# Design review: a minibinder against a Streptomyces PqqD family protein

The binder covers a largely nonpolar surface on a PqqD family protein from Streptomyces, where the target's helices lie beside a patch of strands. All structures and binding effects described here are computed, and none is measured.

Target sequence: MSSIGWCRHFSDPALEVAVRVRPTPGVVAAAVDADGCLELRADYVAGSGRFRCGPVGTAMWIVLRRHDGDAGIAADTLAKLWNTAPENARADLDIWVEEMRDAGLLCVQPAP

Starting binder, 71 residues: PSLSELEEEIIEKLIKAMAEFFLKRRGKRNPKNPKPRKSPKPEDEDDEEARKRFRKLISASGPIIQLILNQ

The binder's first helix lies across target Pro55, Ala59, Val63, Leu81 and Trp82. Its second helix follows the target's strands, including Val32, Ala34 and Asp35. Each trial is compared with the working design, the best one so far.

## Trial 1: Ala19Gly

Ala19, in the binder's first helix, rests against target Trp82. With glycine, predicted binding is stronger, and the change is kept. Gly19 only grazes Trp82, while binder Ile15 gains contact with target Ile62. Removing the methyl group may let the helix settle more comfortably beside the bulky indole ring.

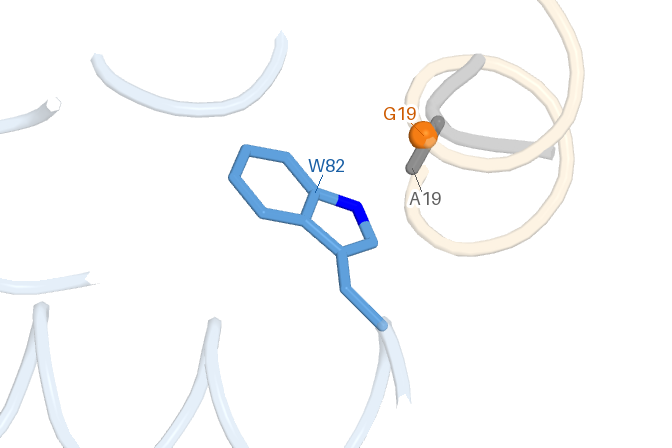
Ala19Gly beside target Trp82, with the old residue in gray, the new one in orange and the target in blue. Only one of the repeated predictions is pictured each time, with dashes for its possible hydrogen bonds; the text follows the consensus of the predictions, so the two can differ.

## Trial 2: Met18Gln + Ile58Gln

Binder Met18 lies against target Pro55, Thr58 and Ala59, while Ile58 in the second helix skims target Val32, Asp33, Ala34 and Gly36. The pair ranks far lower and is dropped. The calculation cannot place this binder with confidence, so its contacts are unknown. Burying a polar amide in place of methionine is a plausible cost, but either change could be responsible.

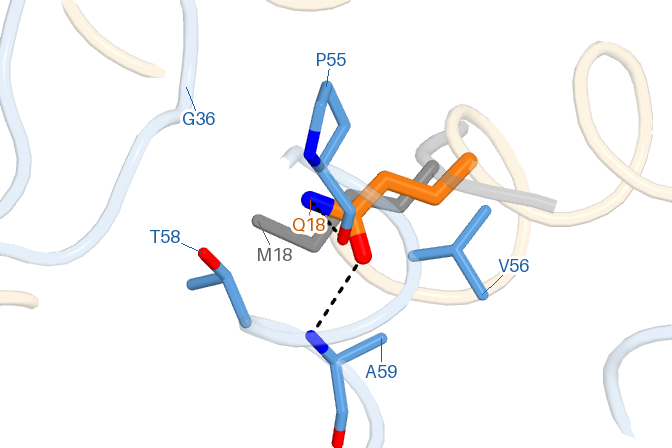
Met18Gln with target Gly36, Pro55, Val56, Thr58 and Ala59.

## Trial 3: Arg26Ala

Arg26, in the binder's first helix, has no consistent contact with the target. Predicted binding is about the same with alanine, and arginine stays. Alanine finds no partner either, suggesting that the position contributes little in this design.

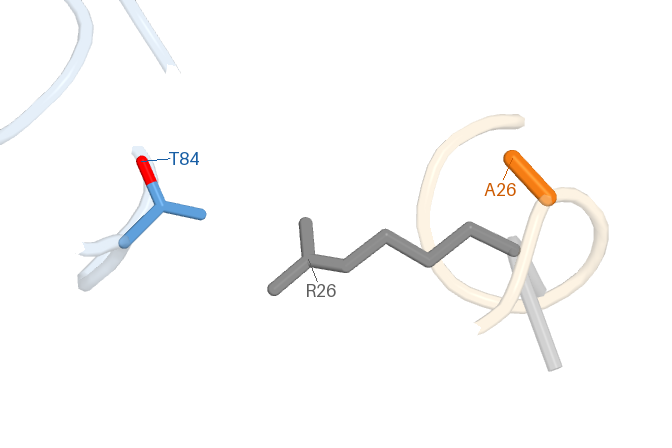
Arg26Ala with target Thr84.

## Trial 4: Gly19Phe + Phe54Thr

Binder Gly19 grazes target Trp82, and Phe54 in the second helix covers target Asp35 and Gly36. The result is a predicted loss, so neither change is kept.

Phe19 reaches target Trp82 and Thr84, but Thr54 makes no lasting contact. Other contacts rearrange, with binder Met18 leaving target Pro55 and binder Ile68 gaining target Arg65 and Arg66. The added ring may displace the first helix, the removed ring may leave the strands uncovered, or both.

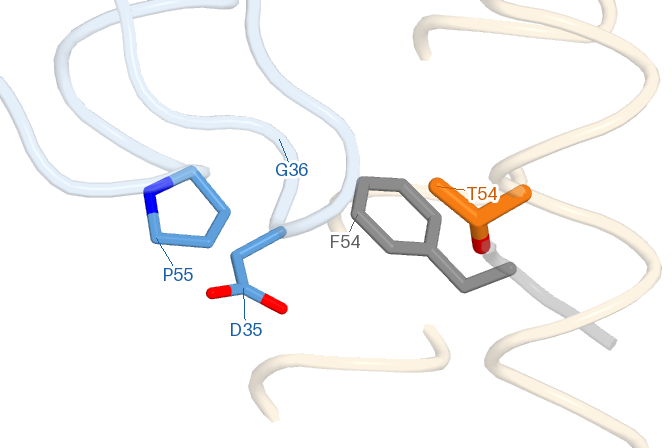
Phe54Thr with target Asp35, Gly36 and Pro55.

## Trial 5: Phe22Asn + Leu23Phe

In the binder's first helix, Phe22 leans on target Val56 and Leu23 brushes target Trp82. The variant ranks about level, leaving the working design unchanged. Asn22 only just reaches Val56, and Phe23 has no regular partner. The original nonpolar contacts therefore seem to contribute little.

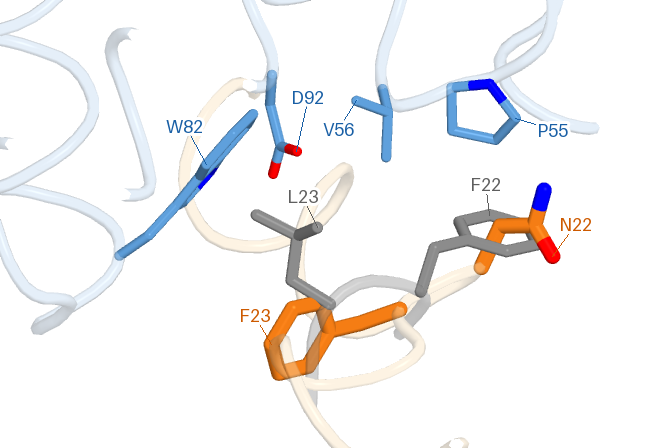
Phe22Asn + Leu23Phe with target Pro55, Val56, Trp82 and Asp92.

## Trial 6: Lys16Asn + Pro36Tyr

Lys16 in the binder's first helix lies along target Leu81, while Pro36 in the binder's loop has no stable target contact. The calculation shows no clear preference, and the pair is set aside. Asn16 hydrogen-bonds to the Leu81 backbone, Tyr36 stays unengaged, and binder Phe22 loses target Val56. The new bond may simply offset the lost packing.

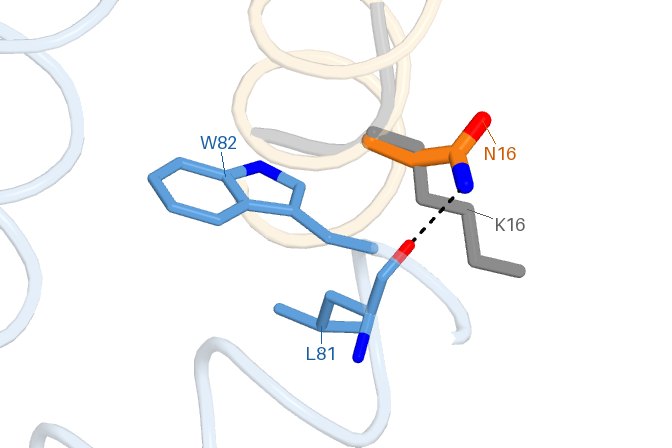
Lys16Asn with target Leu81 and Trp82.

## Trial 7: Glu8Thr + Gly62Arg

Glu8 in the binder's first helix lightly touches target Arg66, and Gly62 in its second helix has no persistent contact. Together the changes give a predicted gain, and both enter the working design.

Arg62 hydrogen-bonds to the backbone of target Val32, while Thr8 still only brushes Arg66. Binder Met18 gains target Gly36, binder Ile68 gains target Arg66, and binder Gln71 bonds to the backbone of target Arg65. Some contacts disappear, including the salt bridge from binder Arg55 to target Asp35. Arginine's long reach to the strand is a likely benefit, though its share cannot be separated from that of Thr8.

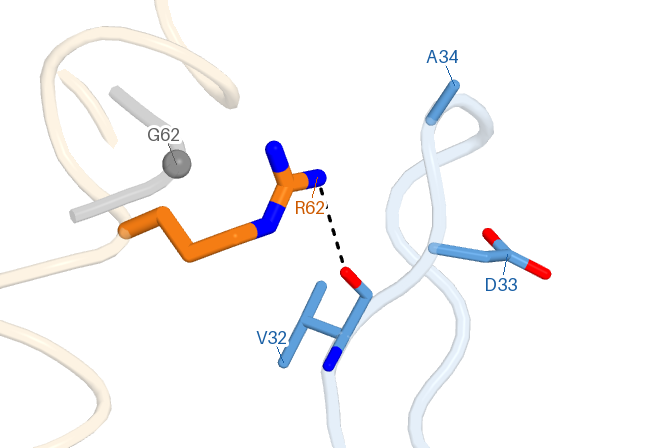
Gly62Arg with target Val32, Asp33 and Ala34.

## Trial 8: Phe54Pro + Gln71Leu

Binder Phe54 covers target Asp35 and Gly36. The binder's terminal Gln71 rests on target Arg65 and hydrogen-bonds to its backbone. Predicted binding is much weaker, and the pair is discarded.

Pro54 does not engage the target, and Leu71 holds Arg65 only through its own backbone, although binder Arg55 regains its salt bridge to target Asp35. Proline removes an aromatic surface and tends to disrupt helices, so it is a likely cause, but losing the glutamine may also matter.

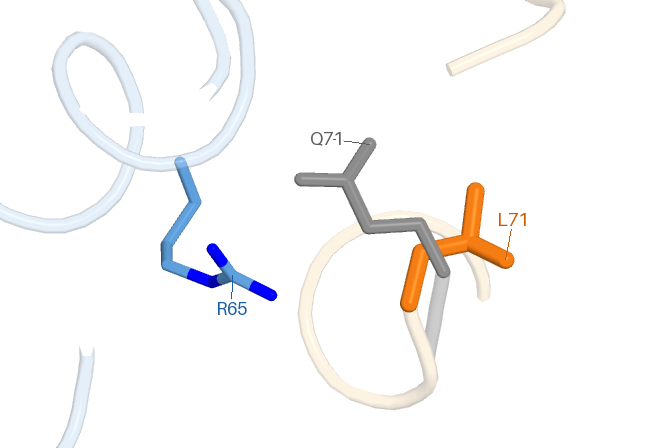
Gln71Leu with target Arg65.

## Trial 9: Ile65Leu

Ile65, in the binder's second helix, spans target Val32 on a strand and target Ile62 on a helix. Leucine is disfavored by the calculation, so isoleucine remains.

Leu65 keeps only Val32. Binder Met18 loses target Gly36 and binder Gln71 loses target Arg65, while the salt bridge from binder Arg55 returns. Since the two side chains are isomers, the position of the branch probably decides whether both parts of the target are reached.

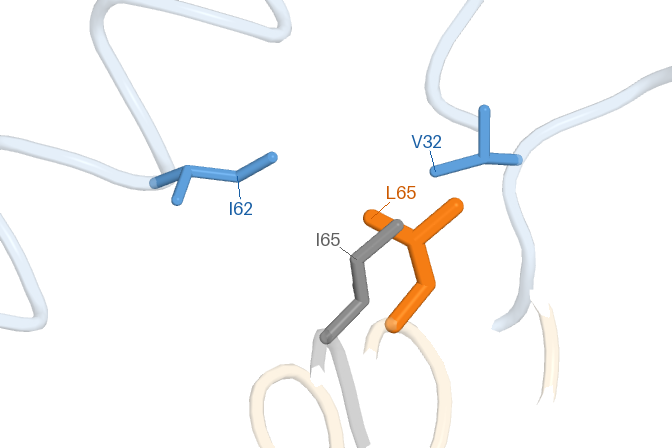
Ile65Leu with target Val32 and Ile62.

## Trial 10: Phe22Tyr + Leu23His

Binder Phe22 touches target Val56, and binder Leu23 now rests on target Trp82. This variant ranks higher and becomes the working design.

Tyr22 keeps Val56, adds target Trp82, Thr84 and Asp92, and hydrogen-bonds to Asp92. His23 bonds to the Trp82 backbone. Binder Phe21 and Ile58 also gain target Pro55 and Ala34, respectively. Given the neutral result of trial 5, this edge seems to reward polar groups that can reach a partner more than plain nonpolar contact. Neither change is tested alone.

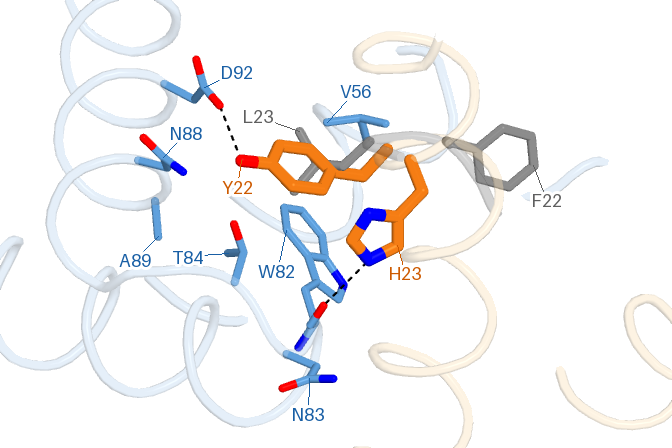
Phe22Tyr + Leu23His, with the old binder laid onto the new pose, near target Val56, Trp82, Thr84 and Asp92.

## Trial 11: Leu14Phe + Arg55Lys

Leu14, in the binder's first helix, makes no sustained target contact. Arg55, in its second, touches target Ala34 and forms a salt bridge with target Asp35. Predicted binding is weaker, and both changes are left out.

Phe14 reaches target Gly36, Thr58 and Ile62, while Lys55 keeps the salt bridge and bonds to the Ala34 backbone. However, binder Met18 loses target Thr58 and binder Phe54 loses target Gly36. The new ring may be competing for surface that is already covered.

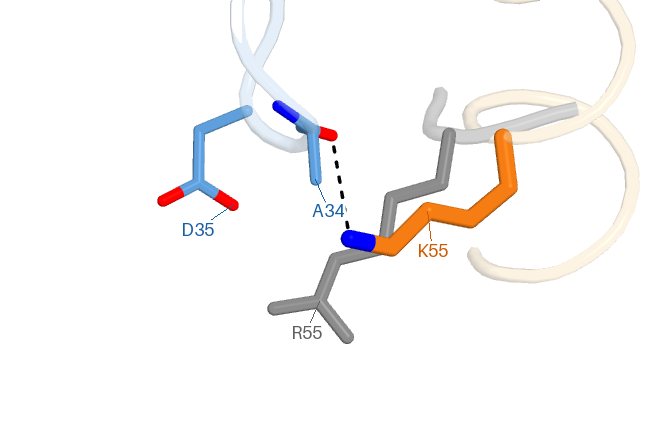
Arg55Lys with target Ala34 and Asp35.

## Trial 12: Met18Ala

Binder Met18 sits among target Gly36, Pro55, Thr58 and Ala59. Shortening it brings a predicted loss, and methionine is retained. Ala18 reaches only Pro55, and binder Ile15 shifts from target Ala59 and Ile62 toward Trp82. The long, flexible, nonpolar side chain probably fills a hollow that alanine leaves open and that the glutamine of trial 2 would suit poorly.

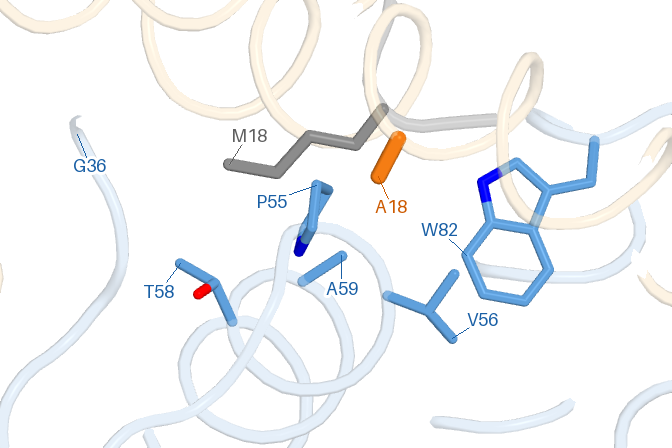
Met18Ala with target Gly36, Pro55, Val56, Thr58, Ala59 and Trp82.

## Trial 13: Leu14Phe + Leu69Ile

Binder Leu14 has no regular target partner, and Leu69, near the end of the second helix, touches target Ala29. The calculation strongly disfavors the pair, which is dropped.

Both new side chains contact target Ile62, and Ile69 also touches target Ala29 and Ala31. Binder Ile11 loses Ile62, and binder Arg51 loses its salt bridge to target Asp35. Crowding around target Ile62 could explain the result, with either change contributing.

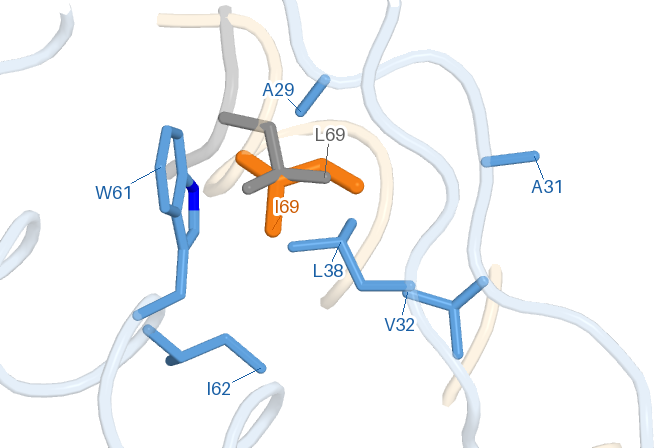
Leu69Ile with target Ala29, Ala31, Val32, Leu38, Trp61 and Ile62.

## Trial 14: Met18Ala + Leu69Ile

Binder Met18 contacts target Gly36, Pro55, Thr58 and Ala59, and binder Leu69 contacts target Ala29. The predicted loss is large, and the working design stands.

Ala18 again keeps only Pro55, while Ile69 trades Ala29 for target Val32, Leu38 and Ile62. The loss exceeds that of Met18Ala alone, suggesting that Leu69Ile adds a cost here despite its new contacts. A branch close to the backbone may fit this site poorly.

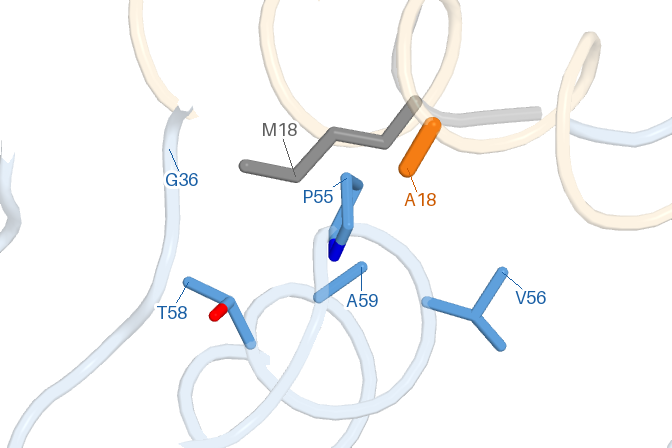
Met18Ala with target Gly36, Pro55, Val56, Thr58 and Ala59.

## Trial 15: Arg55Lys

Binder Arg55 lies against target Ala34 and pairs with target Asp35. Lysine ranks about the same and is not adopted. It keeps Ala34 but lacks the salt bridge, which appears dispensable, perhaps because binder Arg51 also pairs with Asp35. This points toward Leu14Phe as the source of the loss in trial 11.

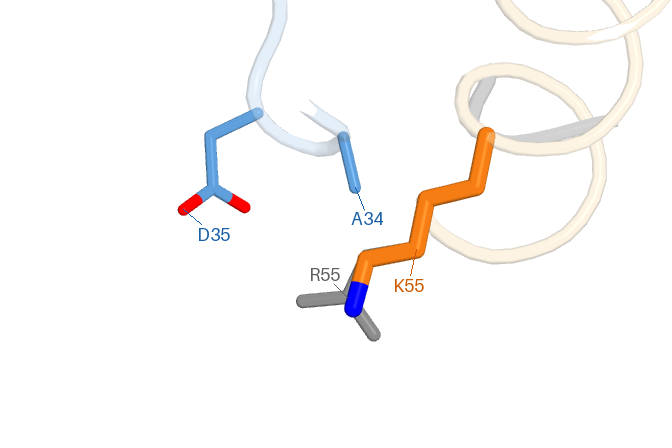
Arg55Lys with target Ala34 and Asp35.

## Trial 16: Leu14Phe

Binder Leu14 does not consistently touch the target. With phenylalanine as the only change, predicted binding is much weaker, so leucine stays.

Phe14 presses on target Thr58 and Ile62, while binder Leu3, Ile11 and Ile65 lose target Arg66, Ile62 and Val32, respectively. The ring probably wedges into an interface that is already filled. That fits all three variants carrying it, although the contacts do not clearly explain why trial 11 suffers less.

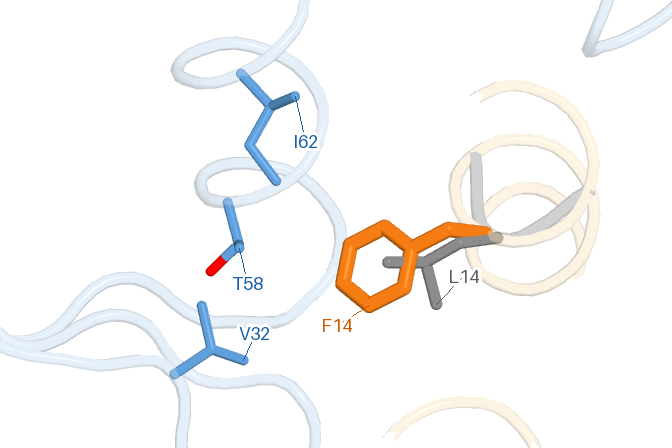
Leu14Phe with target Val32, Thr58 and Ile62.

## Trial 17: Ile58Val + Ser59Asn

In the binder's second helix, Ile58 rests on target Ala34 and Ser59 has no settled contact. Predicted binding is essentially unchanged, and the pair is not carried forward. Val58 keeps Ala34 and Asn59 grazes it, while binder Phe54 gains target Asp35 and binder Leu69 gains target Arg65. A smaller nonpolar side chain seems sufficient at binder position 58.

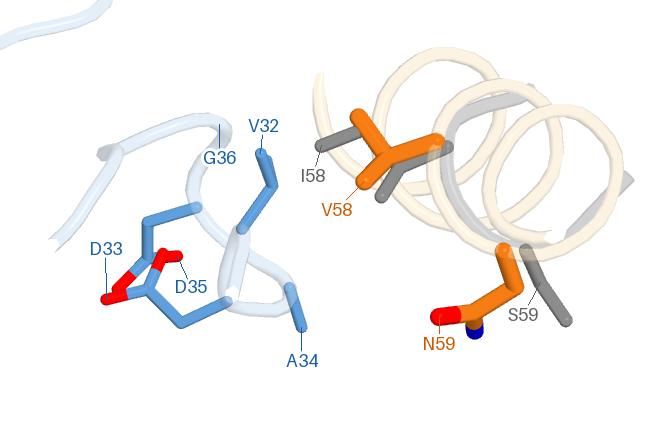
Ile58Val + Ser59Asn with target Val32, Asp33, Ala34, Asp35 and Gly36.

## The final design

The best design is the one from trial 10, carrying Glu8Thr + Ala19Gly + Phe22Tyr + Leu23His + Gly62Arg. It ranks far higher than the starting binder, and its interface is predicted with confidence.

Final sequence: PSLSELETEIIEKLIKAMGEFYHKRRGKRNPKNPKPRKSPKPEDEDDEEARKRFRKLISASRPIIQLILNQ

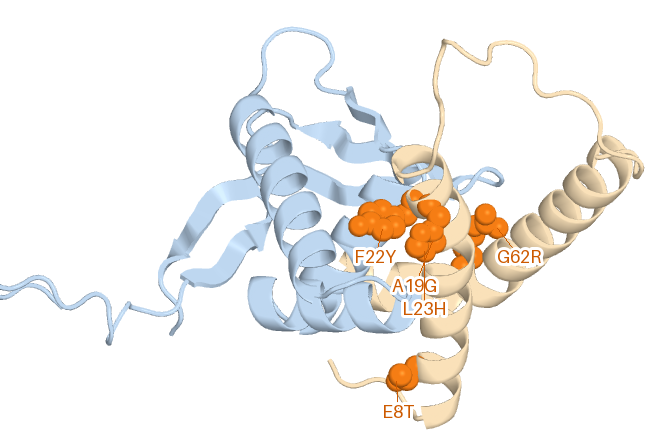
The final complex, with the target in pale blue, the binder in pale orange and side chains that differ from the start as orange spheres.

## What this target wants from a binder

The predictions favor a closely fitted nonpolar core. Binder Ile11, Ile15 and Met18 cover the target helix from Pro55 to Val63, with a long nonpolar side chain preferred at 18. Glycine is favored at binder position 19, beside target Trp82. On the second helix, isoleucine is preferred at 65 and, on less direct evidence, leucine at 69. Binder Phe54 looks worth keeping, although both of its replacements come with another change.

Around that core, the predictions favor side chains that reach hydrogen-bond partners: binder Tyr22 to target Asp92, His23 to the backbone of target Trp82, and Arg62 to the backbone of target Val32. Each arrives in a paired change, so their individual worth is uncertain. Binder positions 55 and 58 tolerate conservative replacements. Binder Arg26 also pairs with target Asp92 in the final model, so its earlier tolerance of alanine may no longer hold.

The calculation disfavors phenylalanine at binder position 14, alanine at 18 and leucine at 65. Paired changes also argue for caution with bulk at 19, glutamines at 18 and 58, and proline in the second helix. On this surface, a side chain that adds contacts can still weaken predicted binding when its neighbors lose theirs.